Side-chain replacements in a minibinder against cytochrome c

The target was cytochrome c from Alphaproteobacteria, with the sequence: MVGIALGAAALAGGWIWLRAKSSGIDYTDSAQVAQGKALYLTHCASCHGEQLQGEPDWQTRKPTGELPAPPHDSSGHTWHHPEQQLFAIIKHGMARFAPPGYKTAMPSFVGVMTDAEIRSVLAYIESTWPPEIHQRRAALDKR

The starting minibinder had the sequence: MSFPEFLAKLKAKIKKMSLEEVQREYMAMLSIIDNTPMSPEADEEAQLISLAYFEELEKRLNQ

Modelled complex:
């Protein structure tokens, strides 16, 4: 039975690897999106806008050095970034990934939202994007 | 040189950078993505480049 056991383990490993490539973020899952919308309004909208429109003059650094909150709708740049990066920035804050002295107002949400809740926020944001953006992002996974 | 070849060489170069160099290059790449109009193909390549830096940052920062 050794050969069968080794073959089964290799197949299971391959299947688990394929499943692990799923981000756990599904903008077509209405339950996840609804939870994400509620969490977005609670935690994100005060800076990023209830209509995902961002702050005024969001592309110009404030006198204190940080950028205002950018839009999360299709007019901003959120959709240009891989999901893995968006998740990590929300969870850990921008400063974790920047050199010392980088000015940012985007905080960490560790201890405020669970990983599943952060994924739901992203599912909501992604659900607001038009189909052509989703098509462009899906093409990235094929490269 | 093809983009996959370029990306492979970039990843090798990133492994030799200091943590602060990787952080600076990552933030520069994000700024390019956020402030540069790009074709769909260029945008996809820029995302893959940023991901290369990000994966190295995660590896080092989680140690």
């Amino acid at each position: 039975m050794v050969g069968i056991a080794l073959g089964a383990a290799a197949l299971a490993g391959g299947w688990i690897w394929l499943r692990a490539k799923s981000s756990g973020i599904d903008y077509t899952d209405s339950a996840q999106v609804a939870q994400g919308k509620a969490l977005y309004l609670t935690h994100c909208a005060s800076c990023h806008g209830e209509q995902l429109q961002g702050e005024p003059d969001w592309q110009t650094r404030k006198p204190t050095g940080e950028l205002p909150a950018p839009p999360h709708d299709s007019s901003g740049h959120t959709w240009h970034h891989p999901e893995q990066q968006l998740f990590a920035i929300i969870k850990h804050g921008m400063a974790r990934f920047a050199p010392p002295g980088y000015k940012t107002a985007m905080p960490s949400f560790v201890g405020v939202m669970t990983d599943a809740e952060i994924r739901s926020v992203l599912a909501y944001i992604e659900s607001t994007w038009p189909p052509e953006i989703h098509q462009r992002r899906a093409a990235l996974d094929k490269r | 040189m093809s983009f996959p070849e370029f990306l492979a060489k970039l990843k090798a170069k990133i492994k030799k950078m200091s943590l602060e160099e990787v952080q600076r290059e990552y933030m520069a790449m994000l700024s390019i993505i956020d402030n540069t109009p790009m074709s769909p193909e260029a945008d996809e390549e820029a995302q893959l480049i940023s991901l290369a830096y990000f994966e190295e940052l995660e590896k080092r920062l989680n140690q």

All structures and binding effects described here were computed, and none was measured.

(1) With M38L and E44D together, computed binding went up, and this variant became the parent sequence. Binder residue 38, in a loop, made no lasting target contact as either Met or Leu. On helix 3, Glu44 had formed a salt bridge with the target's Arg143, whereas the shorter Asp44 paired with Arg136; both rested against Leu140. The new pairing may have helped, but neither replacement was tested alone.

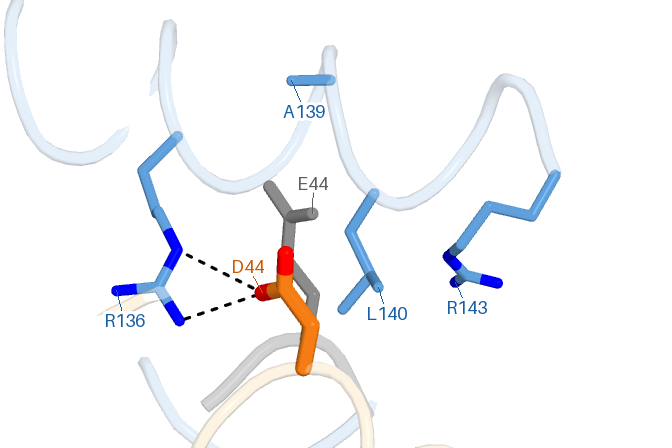
E44D beside target Arg136, Ala139, Leu140 and Arg143, with the old side chain in gray, the new one in orange and target residues in blue. In every panel, a dashed line is a polar contact in that particular model; some don't hold up in repeat predictions, and the text doesn't count them.

(2) The replacement E45D, also on helix 3, was predicted to boost binding and was carried forward. Glu45 had no persistent partner, but Asp45 formed a salt bridge with the target's Arg143. Since the charge was unchanged, the gain probably came from better placement of the carboxylate.

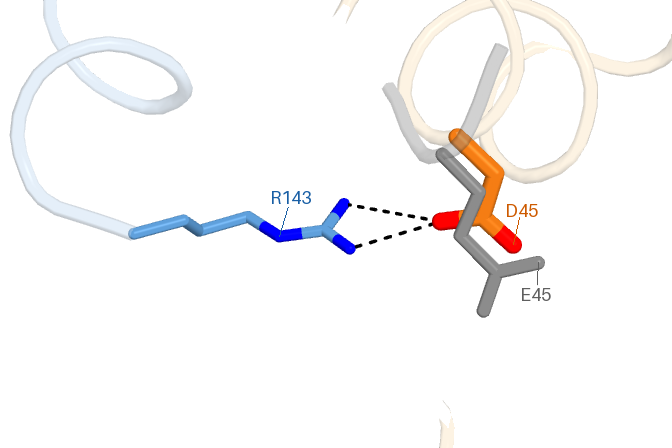
E45D with target Arg143.

(3) D34S, on helix 2, gave weaker predicted binding and was set aside. Asp34 had lain against the target's His77 and hydrogen-bonded to His81, while Ser34 bonded only through its backbone, to Gln59 and His77. Serine was probably too short to stand in for the carboxylate at His81.

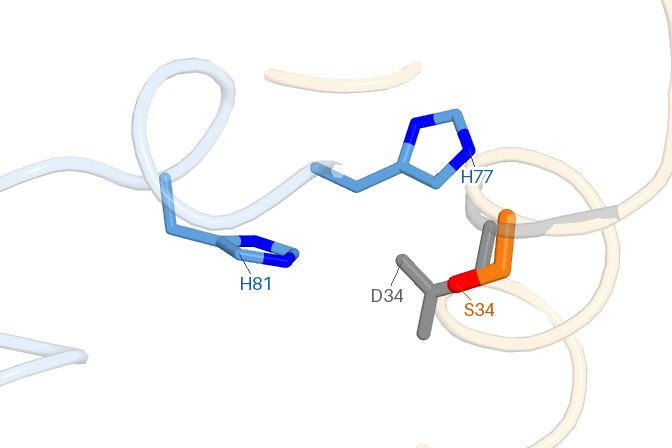
D34S with target His77 and His81.

(4) The neighbouring replacement I33V was predicted to be deleterious and was not kept. Both side chains touched the target's His80 and His81, so the contacts offered no clear explanation. Valine, one carbon smaller, may have covered the histidine rings less fully.

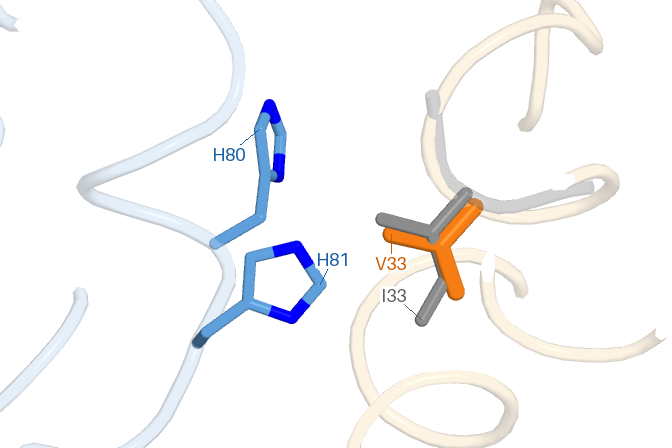
I33V with target His80 and His81.

(5) Combining D45N and E55I on helix 3 left computed binding essentially unchanged, and the parent sequence stayed. Asn45 made a hydrogen bond to the target's Arg143 in place of the salt bridge, and residue 55 only grazed the target's Gln84 before and after. A short, neutral polar group may therefore suffice at position 45, although the two effects were not separated.

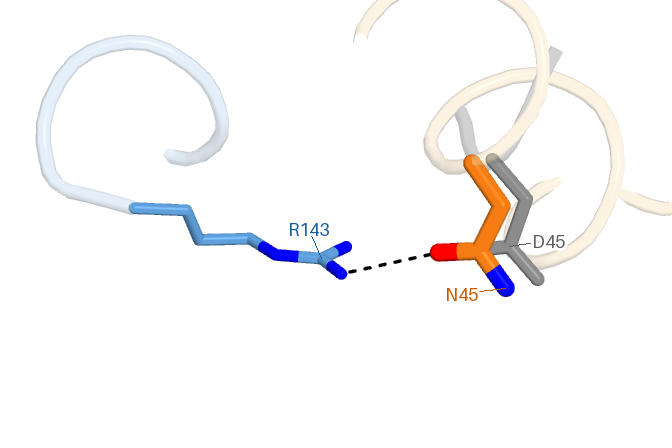
D45N with target Arg143.

(6) E20Y, on helix 2, was predicted to be neutral and was not adopted. Glu20 had touched the target's Pro100, and Tyr20 reached Pro99 as well. Aromatic rings often stack well against proline, but the broader contact with this loop brought no evident benefit.

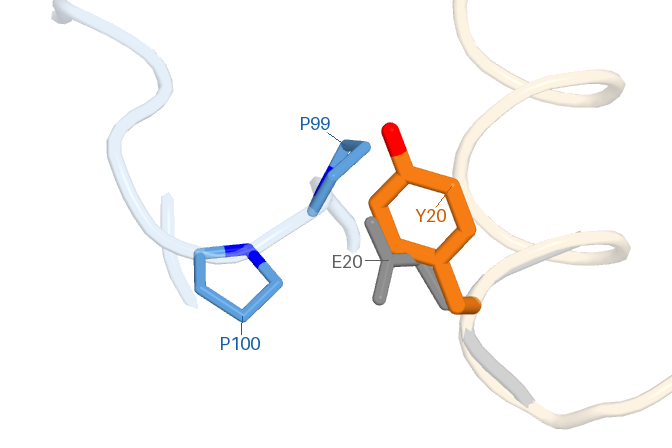
E20Y with target Pro99 and Pro100, the old binder laid onto the new pose.

(7) When Q23E was paired with D44E, predicted binding was about the same, so the parent sequence was retained. On helix 2, Glu23 stayed against the target's Ala98 and Pro99 but lost Gln23's contact with Phe97 and its hydrogen bond to the Ala98 backbone, consistent with a carboxylate being unable to donate one. Glu44 returned from the target's Arg136 to Arg143. Unless the effects cancelled, both replacements were tolerated, which cautions against crediting the first variant's gain to Asp44 alone.

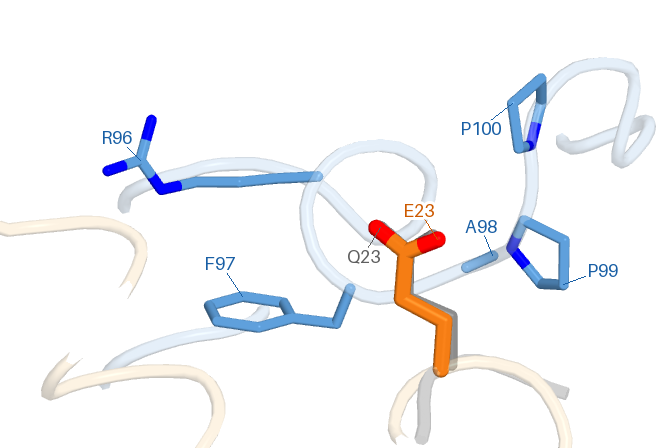
Q23E with target Arg96, Phe97, Ala98, Pro99 and Pro100.

(8) The helix 3 replacements D43V and L61Y were together predicted to diminish binding and were dropped. Val43 still touched the target's His80 but gave up the hydrogen bond to it and the salt bridge with Arg136. Tyr61, like Leu61, lay against the target's Arg96 and Phe97, although the binder's Asn62 lost its hydrogen bond to Arg96. Removing the Asp43 carboxylate was a plausible cause, but it was not isolated.

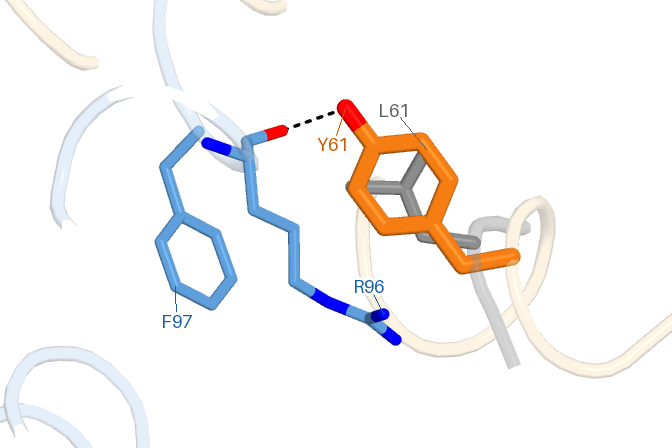
L61Y with target Arg96 and Phe97.

(9) L51Q, midway along helix 3, was predicted to be beneficial and entered the parent sequence. Leu51 had made nonpolar contact with the target's Pro82 and Gln84, whereas Gln51 hydrogen-bonded to Gln84 and Gln85. The binder's Leu30 also shifted its contact from the target's Met94 to His81. An amide can both donate and accept hydrogen bonds, which probably suited these glutamines better than a hydrocarbon did.

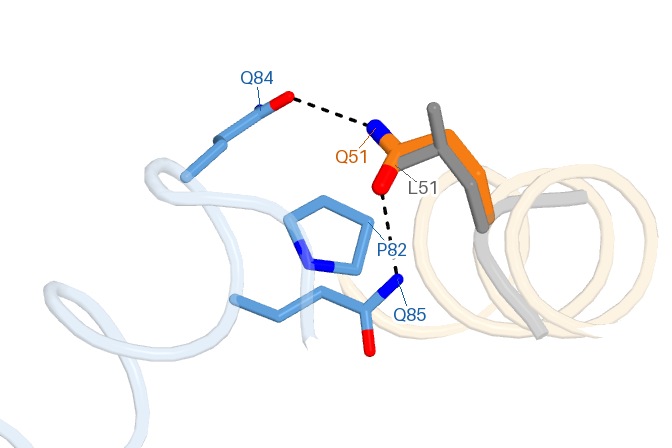
L51Q with target Pro82, Gln84 and Gln85.

(10) R24M, on helix 2, had no appreciable effect on computed binding and was not retained. Methionine rested against the target's Pro99 as arginine had, suggesting that this contact did not need a positive charge.

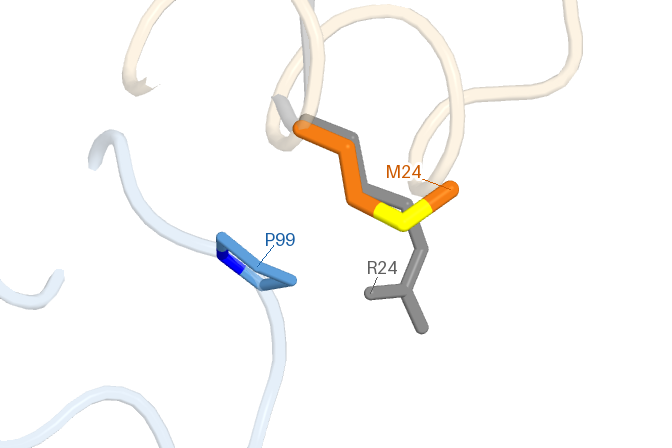
R24M with target Pro99.

(11) With F54L, on helix 3, computed binding went down sharply, and the parent sequence stood. Phe54 had spanned the target's Gln84, Gln85, Ala88 and Phe97, while Leu54 reached only Gln85 and Phe97. The binder's Gln51 also lost its hydrogen bond to Gln85. Hydrophobicity alone thus seemed insufficient at a site apparently suited to a broad, flat ring.

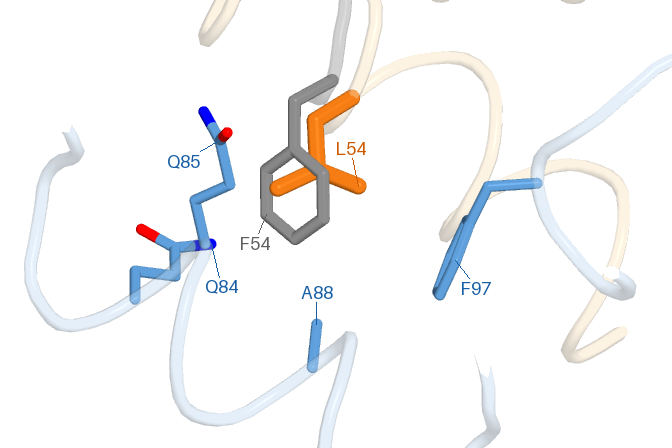
F54L with target Gln84, Gln85, Ala88 and Phe97.

(12) For Q23E combined with S50E, predicted binding was much weaker, and neither was kept. Glu23 again lost the bond to the backbone of the target's Ala98. On helix 3, Glu50 preserved Ser50's hydrogen bond to the target's Gln85 and added one to His81, but the binder's Gln51 no longer bonded to Gln84 or Gln85. Because Q23E had appeared in a neutral variant, S50E was the likelier cause, perhaps by crowding this polar network with a larger, charged group.

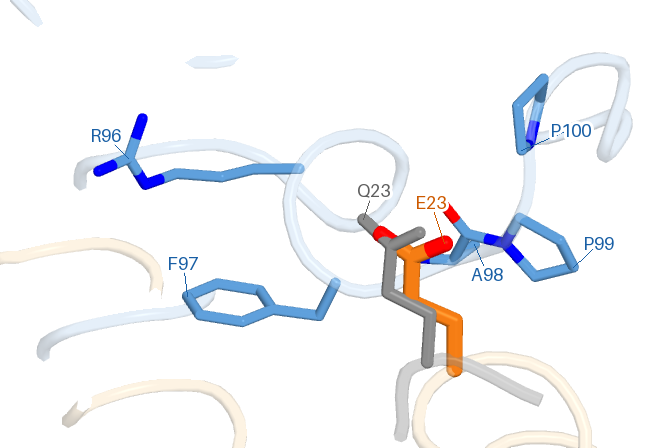
Q23E with target Arg96, Phe97, Ala98, Pro99 and Pro100.

(13) R24Y was predicted to be neutral, leaving the parent sequence in place. Tyr24 only brushed the target's Pro99, against which Arg24 had rested. Together with the methionine result, this suggested that binder position 24 contributed little.

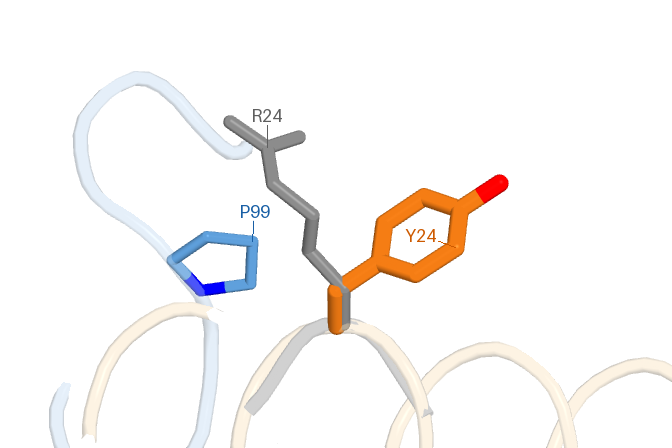
R24Y with target Pro99.

(14) The pair N35D and S50A was predicted to diminish binding greatly and was discarded. On helix 2, Asn35 had only marginal contact with the target's Gln59, and Asp35 had no stable partner, although the adjacent Asp34 lost its backbone bond to Gln59. Ala50, lacking a hydroxyl, could not hydrogen-bond to the target's Gln85. This loss fitted a need for a small polar residue at position 50, but the new charge at 35 may also have contributed.

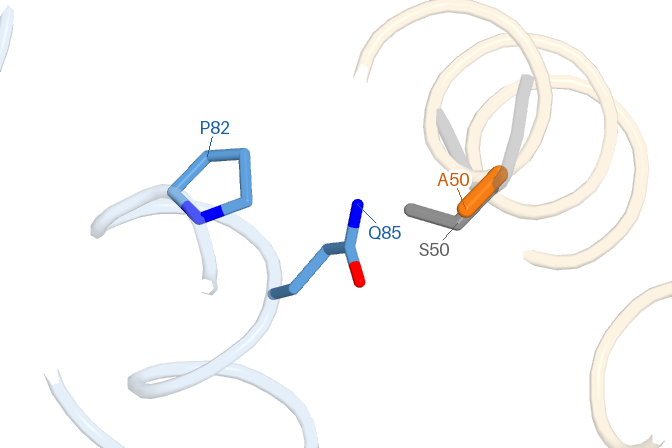
S50A with target Pro82 and Gln85.

(15) Computed binding went down with L48R, on helix 3, which was not carried forward. Leu48 had lain against the target's Leu140, which Arg48 scarcely reached, and the salt bridge from the binder's Asp45 to Arg143 disappeared. The replacement probably both sacrificed a hydrophobic contact and put positive charge beside an already positive target surface.

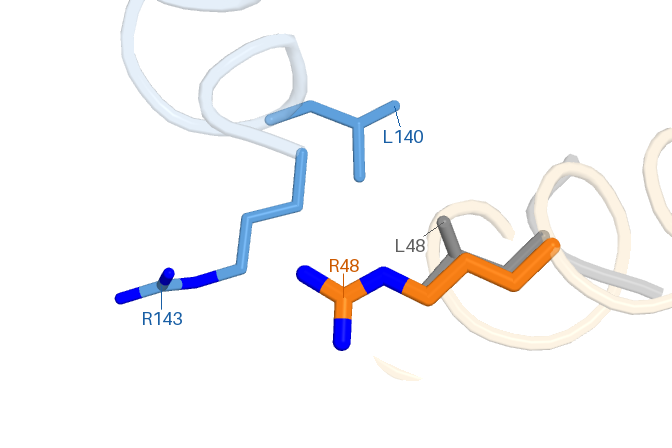
L48R with target Leu140 and Arg143.

(16) Together, D34K and D43S were predicted to be strongly deleterious, and the parent sequence was unchanged. Lys34 reached the target's Trp58 and Leu67 and bonded to the Trp58 backbone, but lost the hydrogen bond to His81. Ser43 kept a hydrogen bond to the target's His80 without the salt bridge to Arg136. The new contacts apparently did not compensate for removing the aspartates, in line with variants 3 and 8, though the share of each was unknown.

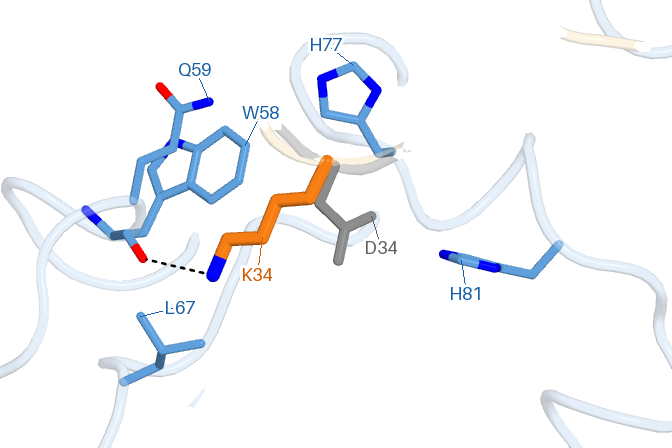
D34K with target Trp58, Gln59, Leu67, His77 and His81.

(17) I33H with E58Q gave far weaker predicted binding and was rejected. His33 gained a hydrogen bond to the target's His80 but lost contact with His81. On helix 3, Glu58 had hydrogen-bonded to the target's Gln84, whereas Gln58 merely skirted Gln84 and Ala88. Either loss could have mattered; the one at position 33 agreed with the earlier hint that the histidine pair favored isoleucine's nonpolar bulk.

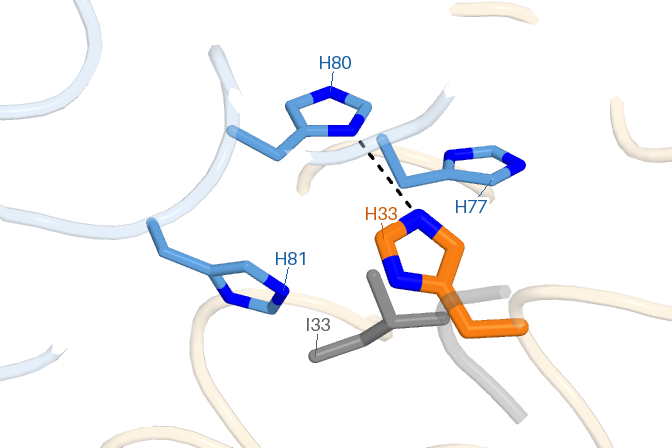
I33H with target His77, His80 and His81.

(18) With L57P and E58L, computed binding fell steeply, and neither replacement was adopted. Pro57 lost Leu57's contact with the target's Phe97. Leu58 touched Phe97 instead but gave up the hydrogen bond to Gln84, from which the binder's Phe54 also withdrew. Proline lacks a backbone amide hydrogen and may have distorted helix 3, although its effect could not be separated from that of E58L.

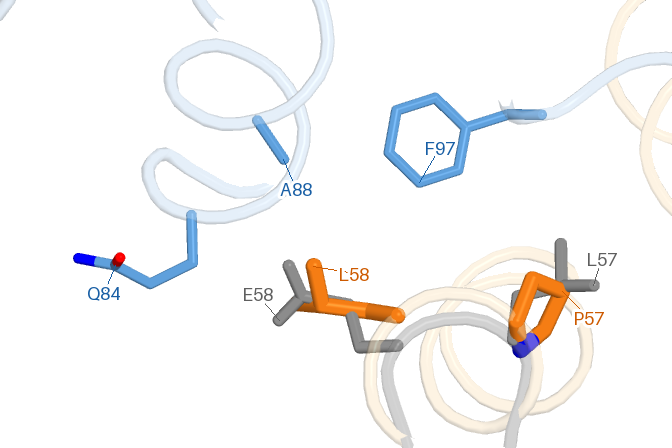
L57P and E58L with target Gln84, Ala88 and Phe97.

The best design was variant 9, which carried M38L, E44D, E45D and L51Q. It had a confidently modelled interface and far stronger predicted binding than the starting design.

Its sequence was: MSFPEFLAKLKAKIKKMSLEEVQREYMAMLSIIDNTPLSPEADDDAQLISQAYFEELEKRLNQ

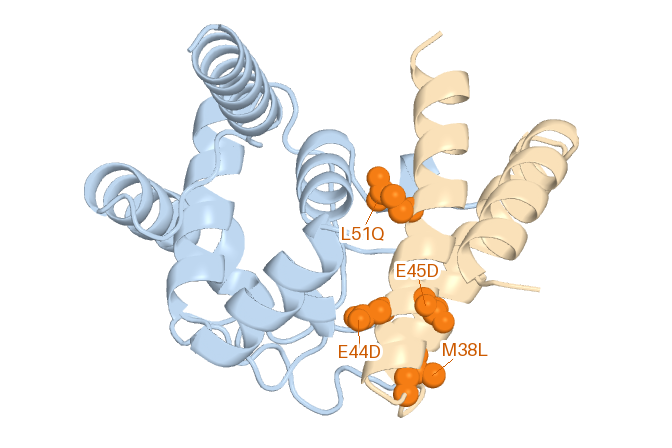
The final complex, with the target in pale blue, the binder in pale orange and the side chains that differ from the start as orange spheres.

Overall, the predictions favored an aromatic ring at binder position 54, against the target's Ala88 and Phe97, with Gln51 and probably a small hydroxyl at 50 bonding to the nearby target glutamines. They favored isoleucine at 33 and aspartate at 34 against the target's histidines. Facing the target's Arg136, Leu140 and Arg143, they favored acidic residues at 43 and 44, a short acidic or polar one at 45, and leucine at 48. Support for Asp43, Ser50, Leu57 and Glu58 came only from paired replacements. The binder's Tyr26, Met27 and Gln47 also lined the interface but were never varied, while positions 20 and 24, beside the target's prolines, tolerated change without gain. The predictions argued against shrinking residues 33, 34 or 54, placing positive charge near the target's arginines and, less certainly, enlarging residue 50 or putting proline in helix 3.